The target is the transcriptional regulator, XRE family with cupin sensor, from Actinomycetes.

Target sequence: MVDEVIETAGRQLRLLRQSRGLTLAELAGHTGLSDGYLSSVERGTTSPSLSSLATIAAVLGSDMSVFFPTTTRGHVHVHRAAGEDHLRIAAGSNETYTILSARSVAPNFTGLIEDIGPAAEDTTYSFFGERFLVMLTGAIELQIDTTTYRLGAGQMIHYSAHPNHRLRVVSDHPAQILWVVTPALL

Starting minibinder sequence: SKKTEEELREELKETLNELAEELEKILGDGINYDKMKSVIPKVSSIKQLEFLIKIGRDEIEELKKQR

Modelled complex:
């Protein structure tokens, strides 16, 4: 019971820190907490203090509620498409993410919508895990290692996120992409 | 006499507000009462509220030992 809440909070901390592109050392520097403490909180082996959670959330540009997602009984979660329970993350001037999956305990993956415009910055990424995407509107080029894949509405791709990859919008209007990603974010 | 879940949630939220105020008086920074006030309504799980109360009480107790 308590261990589940601690583990979830730690996982949410790691996902939020990583979504901001911060190392443990960088977060430690910003919060005044030690690398070791932050690492053990992320792993769920140390129960964080209330003041530590508040400090971490503030540094990450959020509030503490991100560490305590709405729970549902069991593993069934139903969202209405109203967006009231969705977490939105701005990831640049022309790119937003809307988290669609439950913010419940320990899902194996996260479902999300990405809205990305043609002028979004072209950034190279490398992540652990897998990505599955479905193009809802627009078109993209996805370069994975040295191979470029062009995807338009209704097309989909499943790939390992570990090789360097980058994505750019090639339609003259914004793209909307449904993602399923592992490991689970937020 | 059994409490409804909603009555229990409100009681836990009041307790958490009081703990946040006490921590603010002790620490002065690291917790902002206005930020805590905006967060507490967003936490609706009884288990999550009980966890926050527990770590808040533990922190207050630990701070008192260091004095």
């Amino acid at each position: 019971m308590v261990d589940e809440v601690i583990e979830t909070a730690g996982r949410q901390l790691r996902l939020l820190r990583q979504s901001r592109g911060l190392t443990l050392a960088e977060l430690a520097g910003h919060t005044g907490l030690s690398d070791g403490y932050l690492s053990s909180v992320e792993r769920g082996t140390t129960s964080p203090s209330l003041s530590s959670l508040a400090t971490i959330a503030a540094v990450l540009g959020s509030d503490m509620s991100v560490f305590f997602p709405t729970t549902t009984r069991g593993h069934v979660h139903v969202h209405r498409a109203a967006g009231e329970d969705h977490l939105r993350i701005a990831a640049g001037s022309n790119e937003t993410y809307t988290i669609l999956s439950a913010r419940s305990v320990a899902p194996n993956f996260t479902g999300l919508i990405e809205d990305i415009g043609p002028a979004a910055e072209d950034t190279t990424y490398s992540f652990f895990g897998e990505r599955f995407l479905v193009m809802l509107t627009g078109a993209i080029e996805l370069q994975i290692d040295t191979t470029t894949y062009r995807l338009g509405a209704g097309q989909m791709i499943h790939y390992s996120a570990h090789p360097n990859h980058r994505l750019r919008v090639v339609s003259d209007h914004p793209a909307q992409i449904l993602w399923v990603v592992t490991p689970a974010l937020l | 006499s059994k409490k409804t879940e909603e009555e229990l949630r409100e009681e836990l939220k009041e307790t958490l507000n009081e703990l946040a105020e006490e921590l603010e008086k002790i620490l002065g920074d690291g917790i902002n009462y206005d930020k805590m006030k905006s967060v507490i309504p967003k936490v609706s799980s009884i288990k999550q509220l009980e966890f926050l109360i527990k770590i808040g009480r533990d922190e207050i107790e630990e701070l008192k030992k260091q004095r």

All structures and mutation effects described here are computed predictions, not measurements.

## Variant 1: E to Q at position 5

Binder E5 sits in helix 1 and has no steady contact with the target. The Q5 form of the binder is predicted to grip the target about as tightly as the starting design. Q5 makes no steady contact either, so this charge probably matters little to the interface. The starting design remains the parent sequence, on which the next mutation is made.

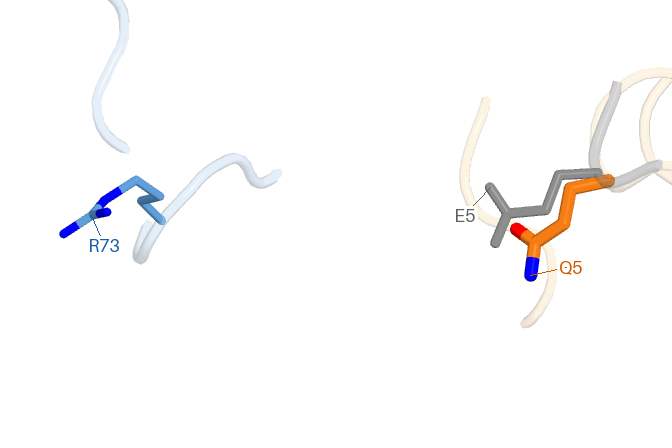
E to Q at binder position 5 with target R73, showing the old side chain in gray, the new one in orange and the target in blue. Dashes in these pictures mark polar contacts in a single prediction; the text goes by what most predictions agree on, which may be fewer bonds.

## Variant 2: K to Y at position 42

Binder K42, in helix 2, forms a salt bridge with target D63 and rests against target S65. When Y replaces it, predicted binding is greatly weakened, and the mutation is dropped. The variant cannot be placed reliably on the target. Loss of the charge pair is a plausible cause, though the ring's bulk may contribute.

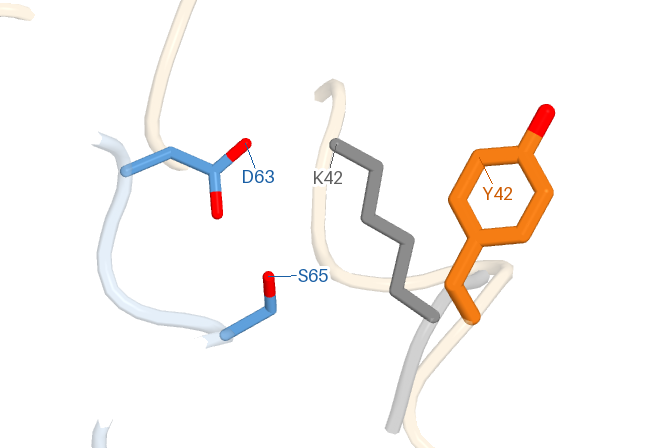
K to Y at binder position 42, overlaid on the parent's pose, with target D63 and S65.

## Variant 3: K to M at position 42

This mutation keeps a long, flexible side chain where binder K42 meets target D63 and S65, but removes the charge. In the predictions, it falls far behind the parent sequence, so K42 stays. Again, no dependable binding arrangement emerges. Two very different neutral residues fare alike, which points to the positive charge as the important feature.

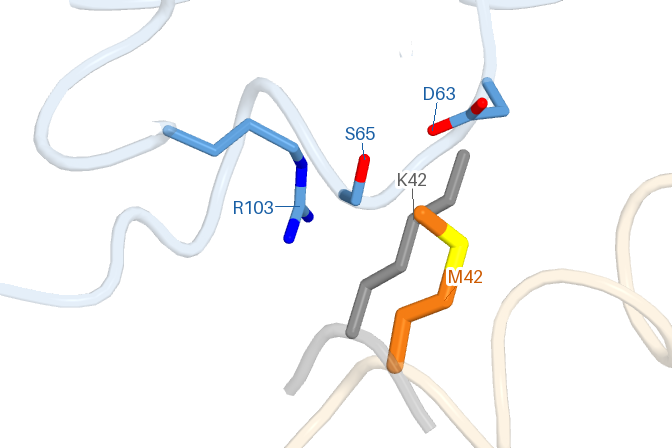
K to M at binder position 42, with target D63, S65 and R103.

## Variant 4: L to V at position 16

Consider shortening binder L16, a helix 1 residue that only grazes target L50. Predicted affinity is lowered, and the parent sequence stands. V16 has no steady target contact, although binder F51 picks up target P48. Valine is smaller and less suited to helices than leucine, so the cost may lie in the binder's own fold.

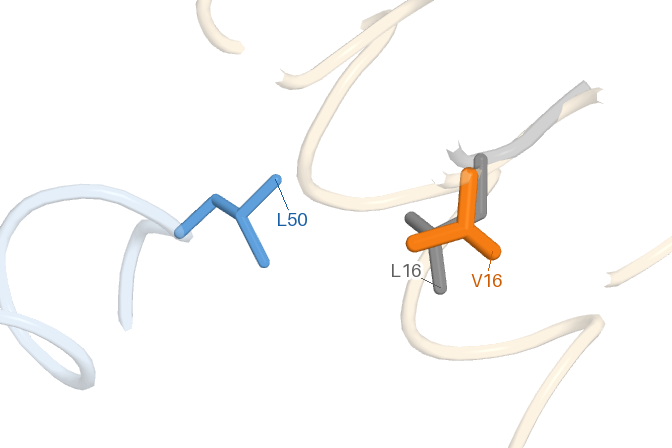
L to V at binder position 16, with target L50.

## Variant 5: S to P at position 45

Binder S45 lies in the loop between helices 2 and 3, without a steady target contact. With proline there, the computed binding outlook is strongly negative, and S45 is retained. The variant's placement is uncertain, so contacts cannot explain the result. Proline restricts the backbone and may disturb the start of helix 3, which supplies much of the interface.

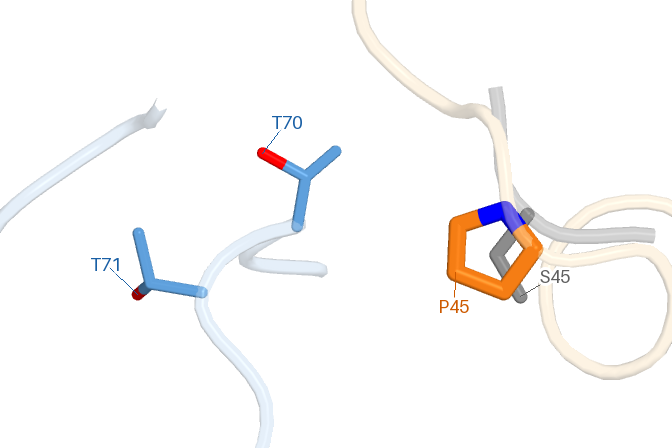
S to P at binder position 45, with target T70 and T71.

## Variant 6: G to Y at position 56

Binder G56, in helix 3, makes only glancing contact with target L50. The Y56 form is predicted to hold the target far less tightly and is set aside. No trustworthy complex is modelled for it. Glycine probably lets this helix approach its neighbours closely, leaving no room for an aromatic ring.

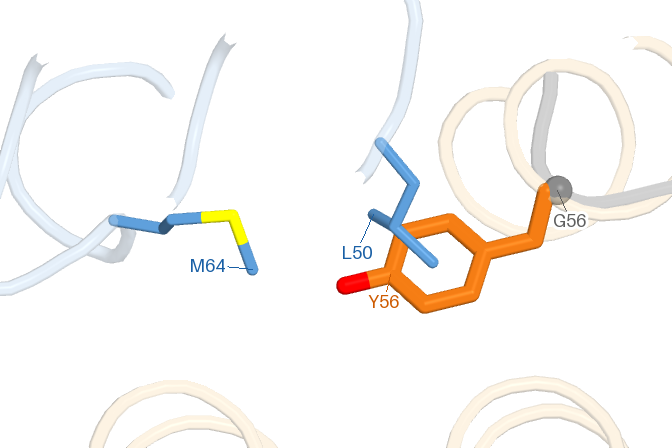
G to Y at binder position 56, overlaid on the parent's pose, with target L50 and M64.

## Variant 7: K to Q at position 35

Binder K35, in helix 2, just brushes target A58. When Q is introduced here, predicted binding improves, and this variant becomes the parent sequence.

Q35 settles against target A54, D63 and M64 and hydrogen-bonds to the backbone of target S62 and M64. Elsewhere, binder N32 gains contact with target S51, while binder V39 loses target D63. The likely benefit is the glutamine amide, which can both donate and accept hydrogen bonds and so suits an exposed stretch of backbone.

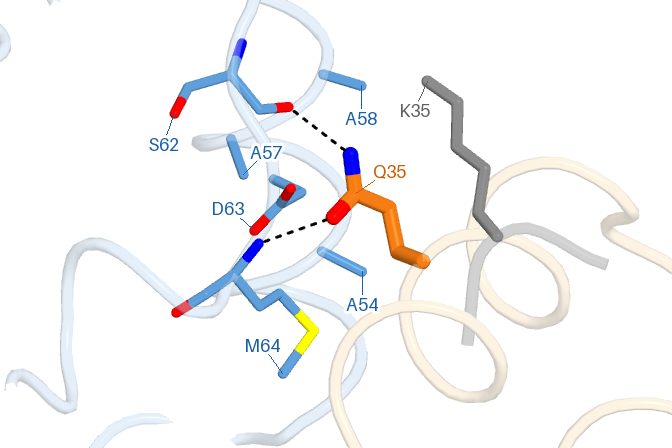
K to Q at binder position 35, with target A54, A57, A58, S62, D63 and M64.

## Variant 8: E to K at position 50

This mutation reverses the charge of binder E50, a helix 3 residue with no lasting target contact. In predicted binding it roughly matches the parent sequence, and it is not adopted. K50 also stays clear of the target, which probably explains why either charge is tolerated.

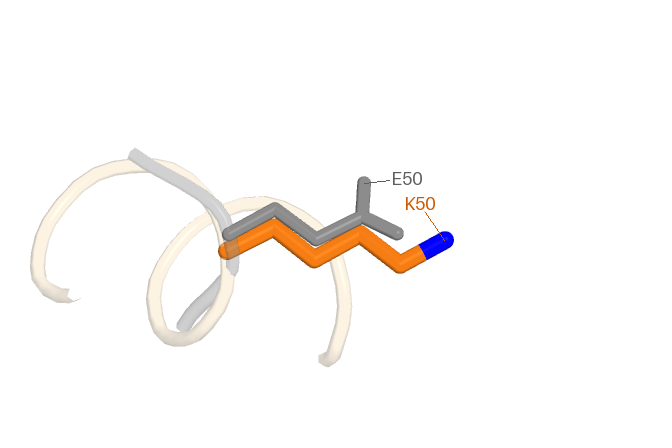
E to K at binder position 50, with no target residue near enough to draw.

## Variant 9: N to Y at position 32

Consider an aromatic ring in place of binder N32, a loop residue touching target S51 and A54. Relative to the parent sequence, modelled affinity is lowered, so N32 stays. Y32 touches the same two residues, and the contacts alone do not explain the loss. The ring may be an awkward fit against this part of the target helix.

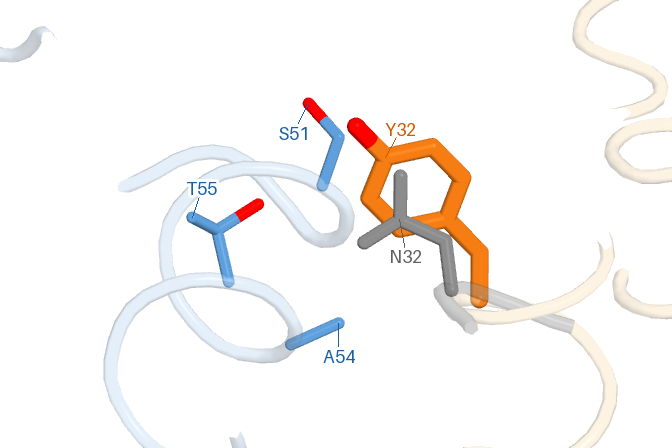
N to Y at binder position 32, with target S51, A54 and T55.

## Variant 10: Q to E at position 35

Binder Q35 lies against target A54, D63 and M64 and hydrogen-bonds to the target backbone at S62 and M64. For the similarly shaped glutamate, the predicted binding outlook is negative, and Q35 is kept.

E35 holds no steady target contact. Binder V39 regains target D63, and binder N32 loses target S51. A carboxylate cannot donate hydrogen bonds and may be repelled by target D63, which suggests that shape alone is not enough here.

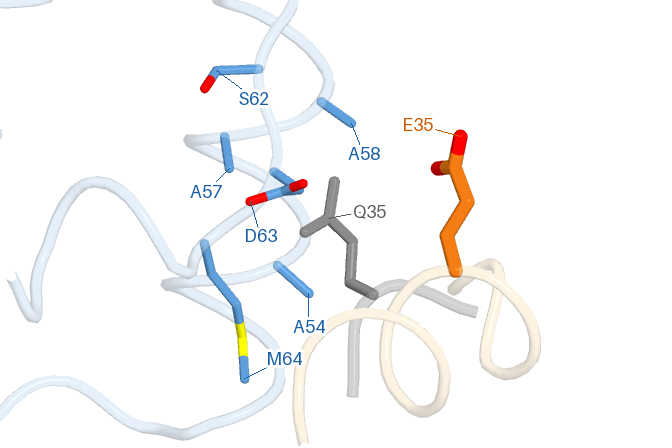
Q to E at binder position 35, with target A54, A57, A58, S62, D63 and M64.

## Variant 11: L to A at position 52

Binder L52, in helix 3, leans on target F68. The A52 form is expected to grip the target far less tightly and is discarded.

A52 still reaches target F68, but other contacts shift. Binder N32, Q35 and F51 lose target S51, A54 and V2, respectively, while binder V39 gains target D63. Leucine's bulk probably fills hydrophobic space and helps seat the wider interface.

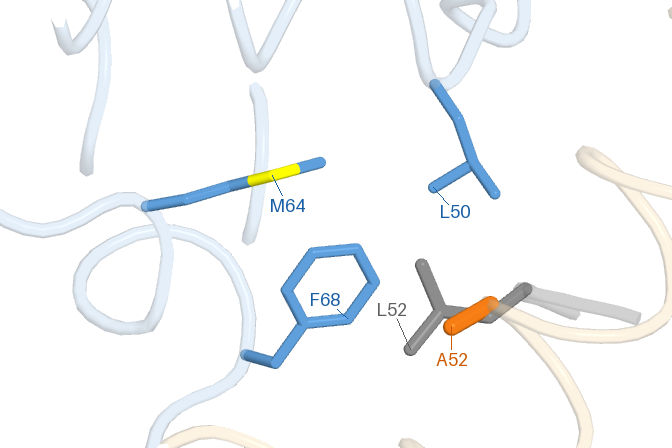
L to A at binder position 52, with target L50, M64 and F68.

## Variant 12: Q to V at position 35

A short, nonpolar side chain replaces binder Q35, which touches target A54, D63 and M64 and bonds to the backbone of target S62 and M64. With this mutation in the parent sequence, computed binding is greatly weakened, so Q35 remains. V35 contacts only target A54. Together with the K and E results, this suggests that the site needs both the reach and the neutral amide of glutamine.

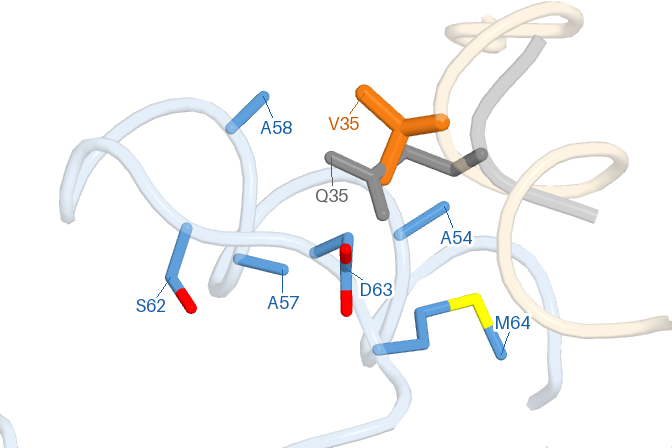
Q to V at binder position 35, with target A54, A57, A58, S62, D63 and M64.

## Variant 13: F to R at position 51

Binder F51, in helix 3, nestles among target V2, V5, I6 and F68. The R51 variant is predicted to underperform the parent sequence by a wide margin and is not carried forward.

R51 keeps target V5 and I6 and forms a salt bridge with target D3, but gives up target V2 and F68. Binder I55 gains target S49, while binder N32 loses target S51 and binder Q35 no longer nestles against target M64. The new charge pair apparently cannot make up for removing an aromatic ring from a hydrophobic patch.

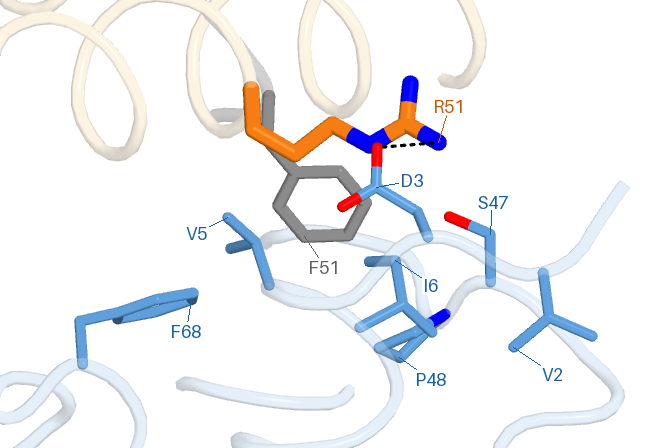
F to R at binder position 51, with target V2, D3, V5, I6, S47, P48 and F68.

## Variant 14: N to S at position 32

Consider a smaller polar residue for binder N32, which meets target S51 and A54. Predicted affinity is neither clearly raised nor lowered, and the parent sequence is unchanged.

S32 touches target L50 instead. Binder I31 gains target A58, and target D63 gains a hydrogen bond from binder S38 and close contact with binder K42. Meanwhile, binder L23 loses target L50, and binder E59 loses both its contact with target S49 and its hydrogen bond to the target L50 backbone. These gains and losses may roughly cancel.

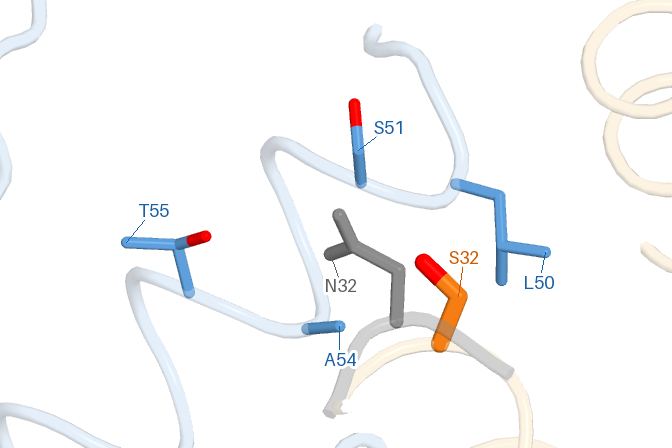
N to S at binder position 32, with target L50, S51, A54 and T55.

## Variant 15: M to V at position 36

Binder M36, in helix 2, contacts target L50 and M64. With valine there, the modelled binding outlook is positive. This variant, carrying both Q35 and V36, becomes the parent sequence.

V36 touches only target L50, and contact with target S51 passes from binder N32 to binder I31. These changes do not readily explain the gain. A compact, less flexible hydrophobic side chain may let the surfaces fit together more easily.

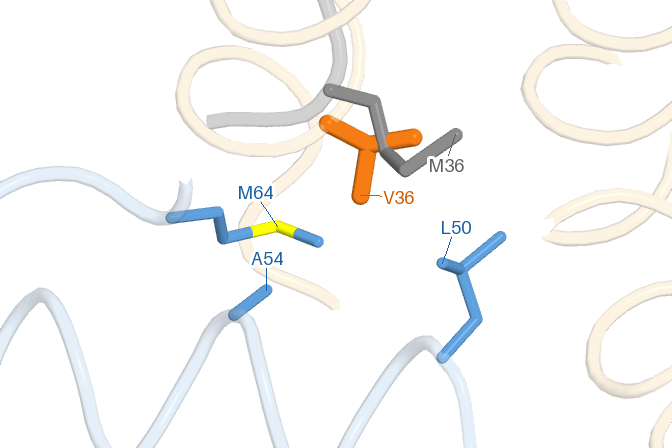
M to V at binder position 36, with target L50, A54 and M64.

## Variant 16: N to H at position 32

In the current parent sequence, binder N32 touches only target A54. The H32 form is predicted to grip the target less tightly and is dropped. H32 reaches target S51 as well as A54, while binder I31 loses target S51. Since tyrosine is also unfavorable and serine is tolerated, this loop position appears to prefer small side chains to rings.

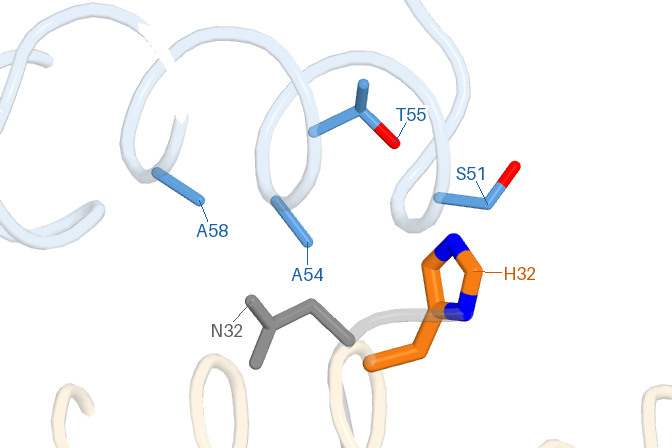
N to H at binder position 32, with target S51, A54, T55 and A58.

## Variant 17: I to F at position 31

Binder I31, in the same loop, rests on target S51. When F takes its place, predicted binding is essentially unchanged, and I31 is retained. F31 makes the same contact, suggesting that there is room for a larger hydrophobic group but little to gain from it.

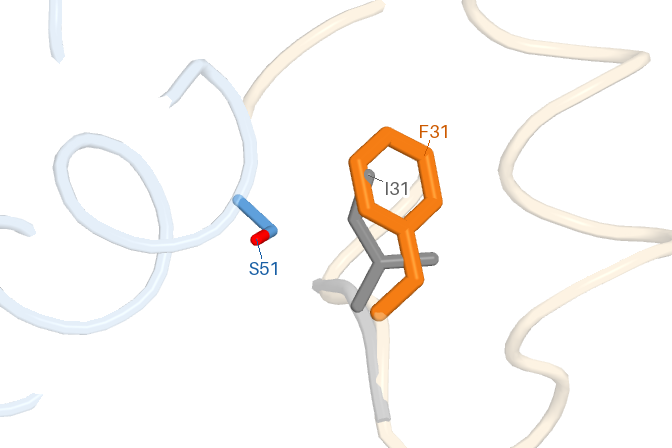
I to F at binder position 31, with target S51.

## The final design

The best design is variant 15, which combines K to Q at position 35 with M to V at position 36. It is predicted to bind far better than the starting design, and its interface is modelled with confidence.

Final sequence: SKKTEEELREELKETLNELAEELEKILGDGINYDQVKSVIPKVSSIKQLEFLIKIGRDEIEELKKQR

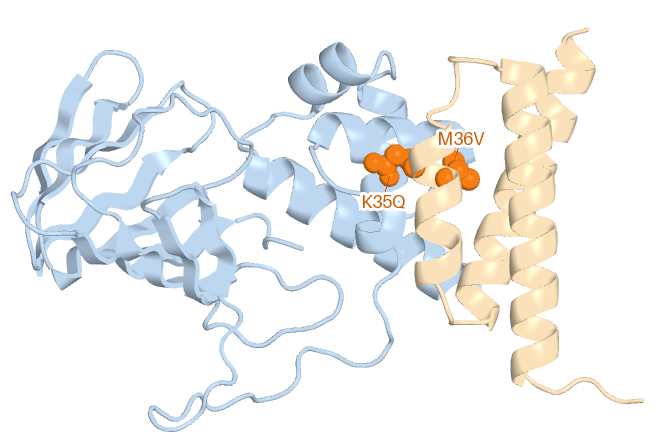
The final complex, with the target in pale blue, the binder in pale orange and the mutated binder side chains Q35 and V36 as orange spheres.

## What this target wants from a binder

The predictions favor substantial hydrophobic side chains on binder helix 3: F51 against target V2, V5, I6, P48 and F68, and L52 against target F68. Target L50 is covered by binder L23, V36 and I55, with valine preferred to methionine at position 36.

Around target S62 to S65, they favor specific polar partners: a neutral amide at binder position 35 to bond with the backbone, and a positive charge at binder position 42 to pair with target D63. Binder Q48 also bonds to the backbone of target P69, and binder E59 to target L50 and S51, though no variant tests these two positions.

The predictions argue against a neutral residue at binder position 42, an acidic or short nonpolar one at 35, arginine at 51, a trimmed side chain at 52 or 16, rings at 32 or 56, and proline at 45. Changing the charge at binder position 5 or 50, or placing serine at 32 or phenylalanine at 31, is expected to make little difference.